# Designing an antibody Fv against ParM

The target is the chromosome segregation protein ParM from Enterobacteriaceae; the sequence used here may be one domain of it. The site spans a set of strands, a loop between them and a neighbouring helix.

Target sequence: MNNANMLEDGTEHRLERFSRIQKDALVLLLLCKEKGTAIVPFTRLLGFINSVPDCQVVAESNLRKSLKTLQQNGYVWKYRNKNDLTVSFELTSSGELQATSFRVRRLEAWGQADE

Starting heavy and light variable domains: VH: EVQLVESGGGLVQPGGSLRLSCAASGFTFRFYEMNWVRQAPGKGLEWVGEIQVKLFGYTTHYAESVKGRFTISRDDSKNSLYLQMNSLKTEDTAVYYCARGGHGEPTEGRVIPAGNPWGQGTTVTVSS VL: DIVMTQTPLSLSVTPGQPASISCKSSQSVEDDVGDIELNWVLQKPGQSPQRLIYEASNRASGVPDRFSGSGSGTDFTLKISRVEAEDVGVYYCMQDYAVWTFGQGTKLEIK

Here is the predicted structure of the unmutated complex.
């Protein structure tokens, strides 16, 4: 599980570039956390990312790949709820920091598309 | 280092009760699902049940063979997992293992390979 | 429950020779992000179980590179390239996608 920026032996995993889907996923997780929902089911996150006004539909497979990359690089935690077998995601501390850095630009982008 | 130590096994008559304990150390216990697995003499591994983390309401699931007779609980403040076994039958005779489940709440700053460490087991014998 | 079926149930192998164990699941054990929740566990004589392989193909820490796991869908394989005396024991596949289930076990013995 790659939910940290640094492995215990000093090896570090990090992304220098983020795709639009990765940025949007991080910001949406941050907004959900601010509204009291820190752990967001994959299907709900897929719904949220496709409700953003800048309007290109994100395929389920593309969101899966983006979240896998974020997880492997320590920006999100993955949970499986054994009651219903759904997979959910939560920001790590690194993910929250990164989401905060993207927040202003992504909200502006969404607001511009709303015009 | 991850350690899981079971205790509380022993000899009991059919219809009796026992309570098993599992003491955890070397990891943040409250973040992980915990499982009980048993092994009857000369037989394979059989899952007994699980308990999820507080985030999912400490929900439990049980194998059909023990449902209604066994109860799993945990005390995150004591890093401890429990198995209350009631109405014991001779077919419950086994070595009982606790095992750390897969993913739970995040553990920041640490990369842990996926997998399920196992305890050493405690023996339960149900015999007249 | 997800049924795990192992074959063979018993192997007798000359030291230095390869061994192969098959595991079939009654349904997919792959989650929403593509992780395959299939594990291989070894129980040596008189010992508690120990993890060998997680997520179908990843060796646990300290496991020799002569052990390898592979597979996708519902068909999985554990291979030992050169069996050694210390490899004696019972090998289980198990899934942790849902509530845990185990294969029947494969007993590995040395000829």
């Amino acid at each position: 599980m790659n939910n940290a920026n640094m492995l215990e032996d000093g090896t570090e995993h990090r992304l220098e570039r983020f795709s639009r889907i990765q940025k949007d996923a991080l910001v949406l997780l941050l907004l959900c956390k601010e509204k009291g929902t820190a752990i967001v089911p994959f299907t709900r996150l897929l719904g949220f990312i496709n409700s953003v006004p800048d309007c290109q539909v994100v395929a389920e497979s593309n969101l899966r790949k983006s979240l896998k990359t974020l997880q492997q690089n320590g920006y999100v935690w993955k949970y499986r709820n054994k009651n219903d077998l759904t997979v959910s995601f939560e920001l790590t501390s690194s993910g929250e920091l990164q989401a905060t850095s993207f927040r202003v630009r992504r909200l502006e982008a969404w607001g511009q598309a709303d015009e | 280092e991850v350690q899981l130590v079971e205790s509380g096994g022993g000899l009991v008559q059919p219809g009796g009760s026992l309570r098993l304990s599992c003491a955890a150390s070397g990891f943040t216990f409250r973040f992980y699902e915990m499982n009980w697995v048993r092994q009857a003499p000369g037989k394979g591994l059989e899952w007994v049940g699980e308990i999820q983390v507080k985030l999912f309401g400490y929900t439990t699931h049980y194998a059909e063979s023990v449902k209604g007779r066994f109860t799993i609980s945990r005390d995150d403040s004591k890093n401890s997992l429990y198995l209350q076994m009631n109405s014991l039958k001779t077919e419950d005779t086994a070595v009982y293992y606790c095992a750390r489940g897969g993913h739970g709440e995040p553990t920041e700053g640490r990369v842990i390979p996926a997998g399920n460490p196992w305890g050493q087991g405690t023996t339960v014998t149900v015999s007249s | 429950d997800i049924v795990m079926t192992q074959t063979p149930l018993s192997l007798s192998v000359t030291p230095g020779q390869p061994a192969s164990i098959s595991c079939k699941s009654s349904q997919s054990v792959e989650d929403d992000v593509g992780d395959i929740e299939l594990n291989w566990v070894l129980q040596k004589p008189g010992q508690s179980p120990q993890r060998l392989i997680y997520e179908a193909s990843n060796r646990a820490s300290g496991v020799p590179d002569r052990f390898s796991g592979s597979g996708s869908g519902t068909d999985f394989t554990l291979k030992i390239s050169r069996v050694e005396a210390e490899d004696v024991g019972v090998y289980y596949c198990m899934q942790d996608y849902a509530v845990w289930t185990f294969g029947q076990g494969t007993k590995l013995e040395i000829k």

Numbering runs sequentially along each chain, with no antibody scheme. Binder residues are marked heavy or light, and unmarked residues are the target's. Nothing here is measured: structures and outcomes alike are computed predictions.

## 1. Heavy G104M/light D32W

Heavy G104, in CDR-H3, has no stable contact with the target. Light D32, in CDR-L1, rests against V87 and makes a backbone hydrogen bond to R64. Predicted target engagement is greatly reduced relative to the starting design.

No reliable pose emerges, so there are no new contacts to read. Either bulkier side chain might crowd the interface, and replacing glycine could also restrict the loop's shape.

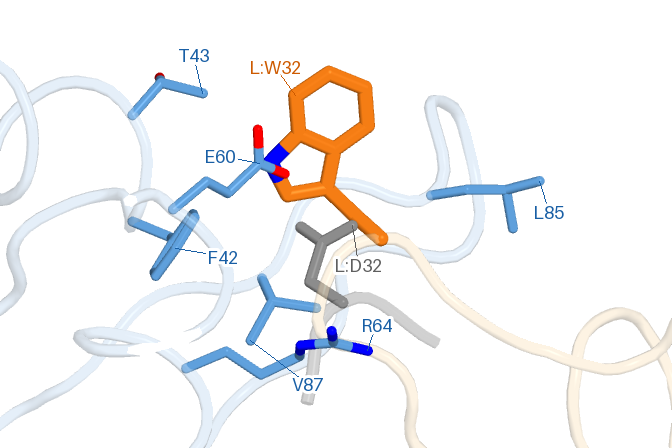
Light D32W near target F42, R64 and V87, with the old side chain gray, the new one orange and target residues blue. Each close-up shows one of several predicted models, with close polar atoms joined by dashes; the text counts only contacts that most of the models share.

## 2. Heavy I112V

Heavy I112, in CDR-H3, makes no consistent target contact. Following this change, the target is expected to be bound about as well as by the starting design, which we keep.

The valine grazes D9, and light V33 loses contact with K78. One methyl group probably matters little at this peripheral position.

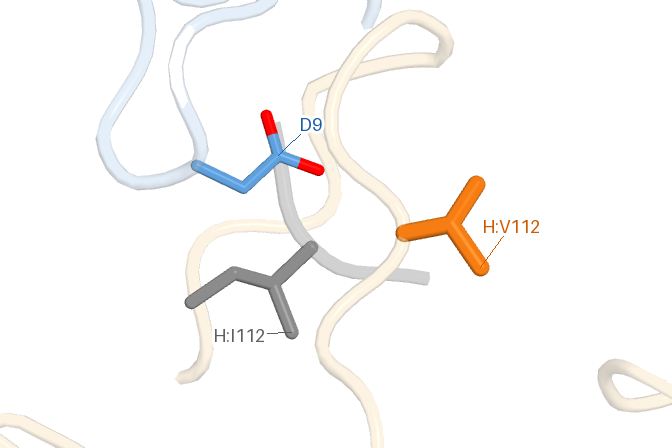
Heavy I112V near target D9, with the old binder laid onto the new pose.

## 3. Heavy T107V/V111Y

In CDR-H3, heavy T107 brushes W77 and heavy V111 lies against L7. Predicted affinity is essentially flat, and neither change is kept.

The tyrosine meets Q71 instead, the new valine has no regular partner, and heavy L55 picks up Y79. This looks like an even exchange of contacts.

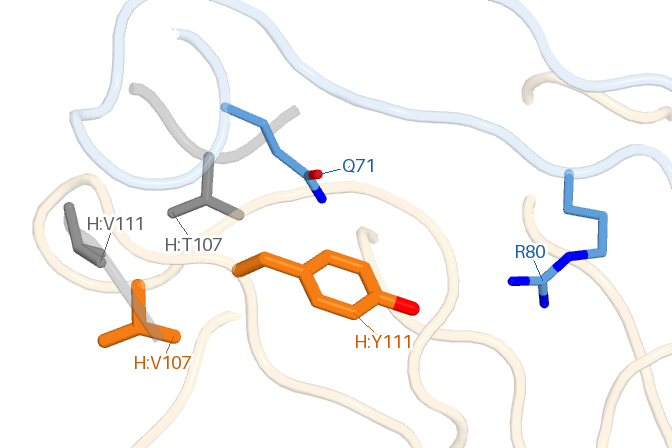
Heavy T107V/V111Y with target Q71 and R80, the old binder overlaid on the new pose.

## 4. Heavy E108D/light D31I/V33Y

Heavy E108, in CDR-H3, skims W77, T92 and S93. In CDR-L1, light D31 forms salt bridges with K78 and R80 and touches V87, while light V33 contacts K78 and F89. Per the model, these changes probably impair recognition of the target.

The pose is uncertain. Isoleucine cannot form salt bridges, a plausible cost, though the other changes may contribute.

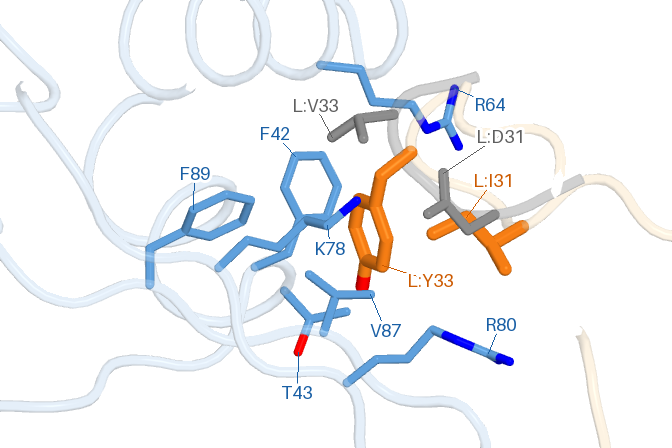
Light D31I/V33Y near target F42, K78, R80, V87 and F89.

## 5. Light D35K/Y97N

Light D35, in CDR-L1, pairs with the charges of K68 and K78; light Y97, in CDR-L3, leans on L85. The takeaway is that predicted binding deteriorates sharply.

The binder cannot be placed with confidence. A lysine facing two target lysines is probably repelled, and asparagine offers L85 less nonpolar surface, but we cannot separate these effects.

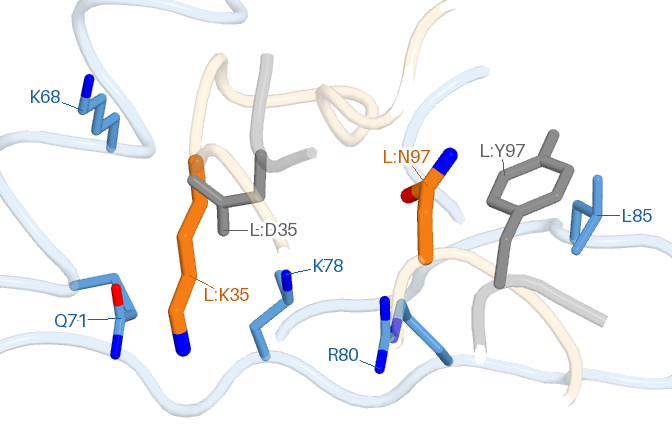
Light D35K/Y97N near target K68, K78, R80 and L85.

## 6. Heavy E105D

Heavy E105, in CDR-H3, has no lasting partner on the target. With this change, modelled engagement is comparable to that of the starting design, still the best design so far.

The aspartate only brushes W77. Keeping the charge at a loosely engaged position probably disturbs little.

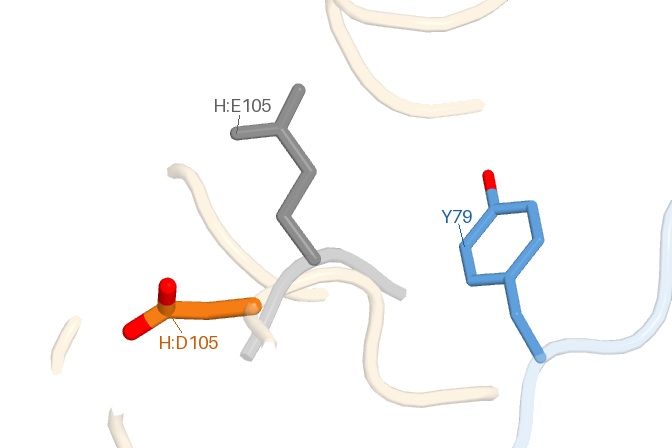
Heavy E105D near target Y79.

## 7. Light D31L

This change replaces only light D31, the aspartate that bridges K78 and R80 beside V87. Following it, the target is predicted to be bound less well than by the starting design.

No dependable pose results. Leucine resembles aspartate in shape but has no charge, suggesting that a hydrophobic group suits these basic neighbours poorly.

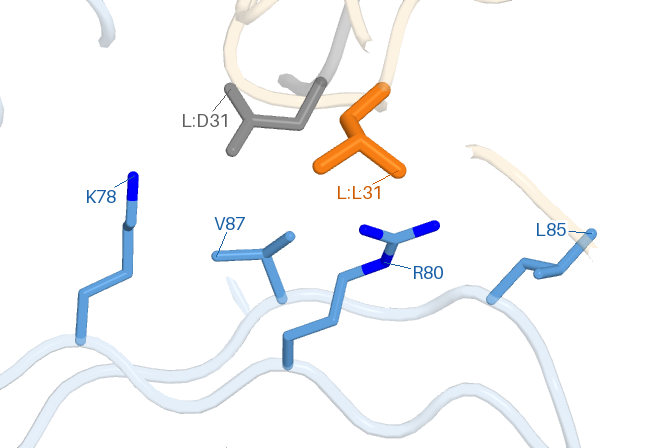
Light D31L near target K78, R80, L85 and V87.

## 8. Heavy F31H/light D31S

Heavy F31, in CDR-H1, has no settled contact, whereas light D31 holds its salt bridges to K78 and R80. Predicted affinity is sharply up, and this becomes the best design so far.

The histidine packs against W77 and hydrogen-bonds to Y79. The serine gives up the salt bridges and just grazes R80 and V87. Elsewhere, light D32 gains a hydrogen bond to the V87 backbone, light D96 trades its backbone bond to K82 for a salt bridge, and light E37 loses its bridge to K78. A ring that both packs and hydrogen-bonds could explain the gain, although neither change is tested alone.

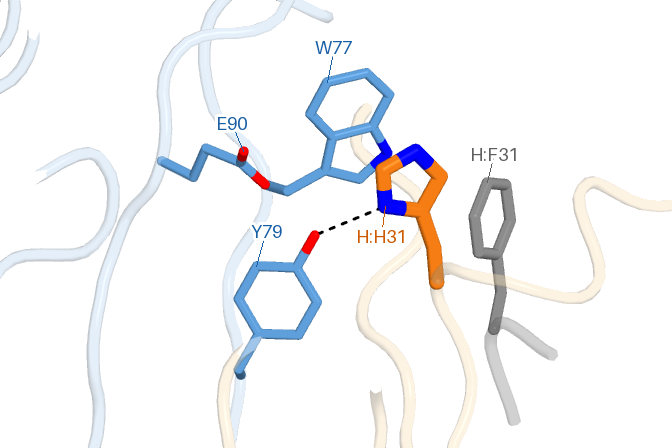
Heavy F31H near target W77, Y79 and E90.

## 9. Heavy G104V/I112V/light Y97F

Heavy G104 now lightly touches W77 and K78, heavy I112 remains unengaged, and light Y97 lies against R80 and L85. According to the model, the combination probably impairs recognition relative to design 8.

Light F97 retains only L85, and heavy V104 skims Q71. Heavy E33 stops packing against K82, and heavy Q52 loses its hydrogen bonds to K82 and N83. Since heavy I112V is neutral in design 2, the lost glycine flexibility or tyrosine hydroxyl is the likelier cause.

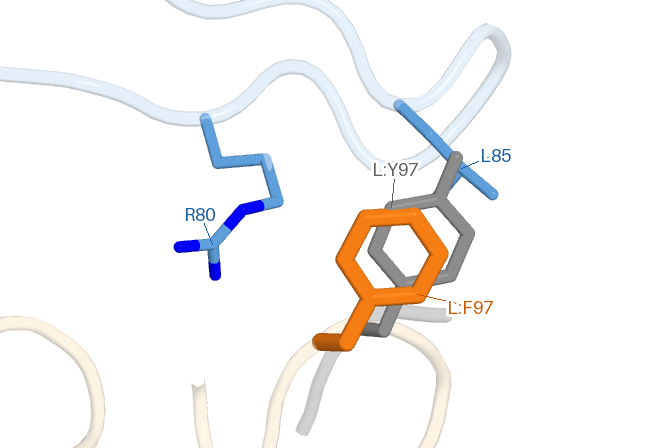
Light Y97F near target R80 and L85.

## 10. Heavy H31Y/F56Y/T107A

Heavy H31 engages W77 and Y79; heavy F56, in CDR-H2, covers I39, Y79, R80 and N81; heavy T107 brushes Q71 and Q72. Here the takeaway is that computed binding falls far below that of design 8.

Heavy Y31 keeps W77 but lacks the hydrogen bond to Y79. Heavy Y56 retains only Y79 and N81, and the alanine finds no steady partner. Either tyrosine may be too long for its position.

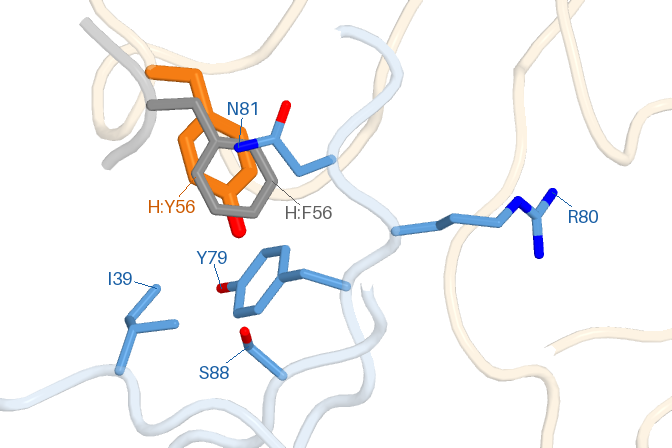
Heavy F56Y near target I39, Y79, R80 and N81.

## 11. Heavy V53I/H103D/light S31D

Heavy V53, in CDR-H2, sits against Y79. Heavy H103, in CDR-H3, only just reaches K78, as light S31 does R80 and V87. Predicted engagement is improved relative to design 8, and all three changes carry forward.

Light D31 recovers its salt bridges to K78 and R80, and light E37 again pairs with K78. Heavy I53 stays on Y79, while heavy D103 hydrogen-bonds to Q71. Better charge matching is a likely reason, though each change's share is unknown. Design 8 may therefore improve despite its serine.

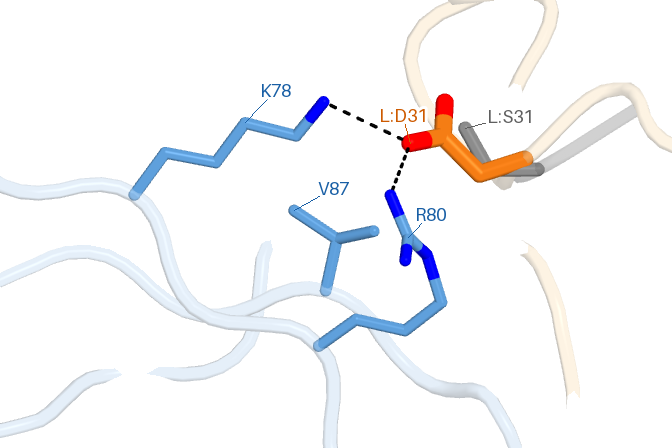
Light S31D near target K78, R80 and V87.

## 12. Heavy P106Y/light D31I

Heavy P106, in CDR-H3, rests on W77, and light D31 again bridges K78 and R80. Following these changes, the target is expected to be bound far worse than by design 11.

The tyrosine touches G74, W77 and T92, while the isoleucine merely lies against R80. The pose shifts, and heavy E50 and Q52 lose contacts with K82. Lost charge pairing would fit designs 4 and 7, though removing proline may also reshape its loop.

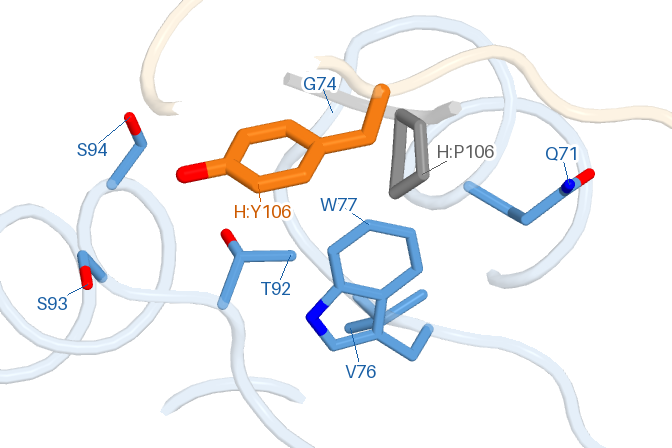
Heavy P106Y near target G74, W77 and T92.

## 13. Heavy H31F/light D35S/A98G

Heavy H31 contacts W77 and Y79, light D35 bridges K68 and K78, and light A98, in CDR-L3, makes a backbone hydrogen bond to K82. Predicted affinity is steeply down from design 11.

Phenylalanine keeps W77 but cannot hydrogen-bond to Y79. Serine offers a hydrogen bond to K78 in place of the salt bridges, and light E55 loses its bridge to K68. Glycine preserves the backbone bond. The lost polar interactions probably matter, in unknown proportions.

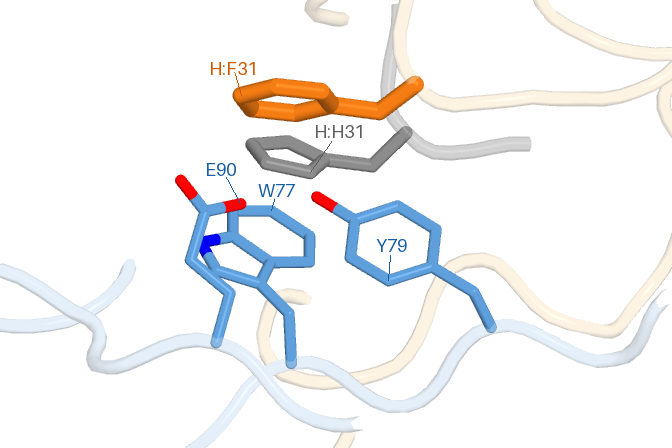
Heavy H31F near target W77, Y79 and E90.

## 14. Heavy L55G

Heavy L55, in CDR-H2, packs against I39 and Y79. Per the model, removing its side chain probably enhances recognition, and this replaces design 11 as the best design so far.

Glycine scarcely reaches I39. Heavy Q52 gains a hydrogen bond to N83, while heavy F56 loses R80. These contacts do not readily explain the gain; perhaps glycine lets the loop settle with less strain.

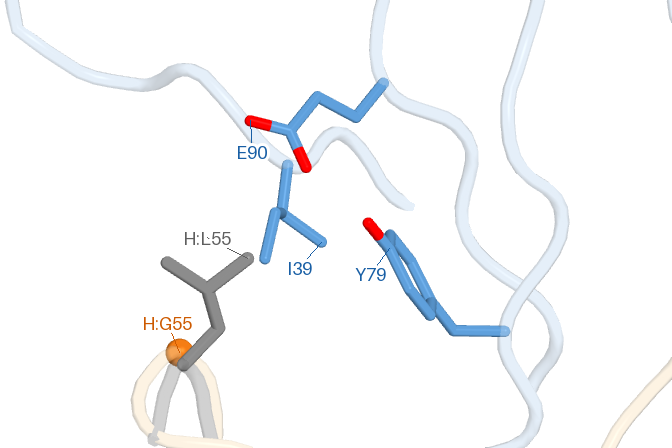
Heavy L55G near target I39, Y79 and E90.

## 15. Heavy D103E/light D32E

Heavy D103 now only grazes Q71, while light D32 hydrogen-bonds to R64 and V87 and packs against the latter. The takeaway is that predicted binding holds steady, so neither change is kept.

Heavy E103 reaches K78 and R80 to form salt bridges, and light E32 keeps its predecessor's contacts and adds T86. The extra bridges may add little because light-chain acids already pair with both residues.

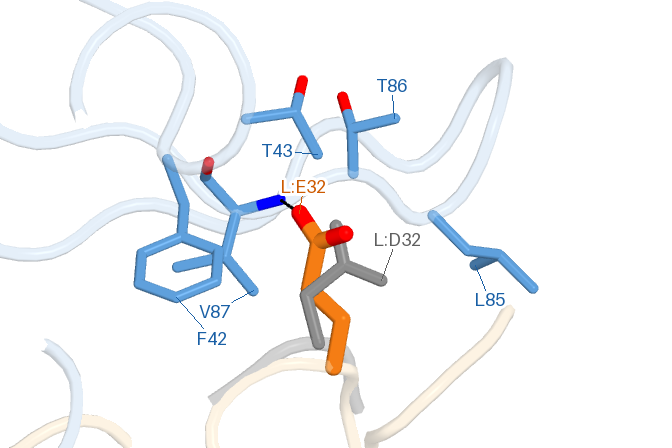
Light D32E near target F42, T86 and V87.

## The final design and what the target wants

The overall best is design 14, predicted to bind far better than the start, with a confidently modelled interface. It carries heavy F31H/V53I/L55G/H103D and the starting light chain.

Final sequences: VH: EVQLVESGGGLVQPGGSLRLSCAASGFTFRHYEMNWVRQAPGKGLEWVGEIQIKGFGYTTHYAESVKGRFTISRDDSKNSLYLQMNSLKTEDTAVYYCARGGDGEPTEGRVIPAGNPWGQGTTVTVSS VL: DIVMTQTPLSLSVTPGQPASISCKSSQSVEDDVGDIELNWVLQKPGQSPQRLIYEASNRASGVPDRFSGSGSGTDFTLKISRVEAEDVGVYYCMQDYAVWTFGQGTKLEIK

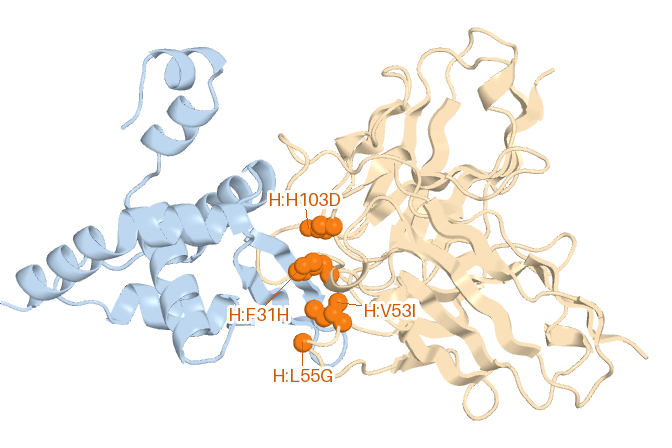
The final complex, with the target pale blue, the binder pale orange and side chains that differ from the start as orange spheres.

The predictions favor acidic side chains facing the target's K68, K78 and R80, supplied by light D31, D35, E37 and E55. K82 pairs with heavy E33 and E50 and bonds to CDR-L3, while heavy Q52 and H61 hydrogen-bond to N83. Several of these positions are never varied, so their roles rest on modelled contacts alone.

Around W77 and Y79, the favored designs have histidine at heavy 31, nonpolar packing from heavy I53, F56 and P106, and glycine at heavy 55, the only gain shown by a single change. Light V33 and Y97 add packing against F89 and L85, respectively.

The predictions disfavor a hydrophobic residue at light 31. Combined changes also caution against losing the acid at light 35, placing phenylalanine or tyrosine at heavy 31, enlarging heavy G104 or replacing light Y97. Conservative changes at the edge of CDR-H3 and extra salt bridges to already paired residues bring no clear predicted benefit.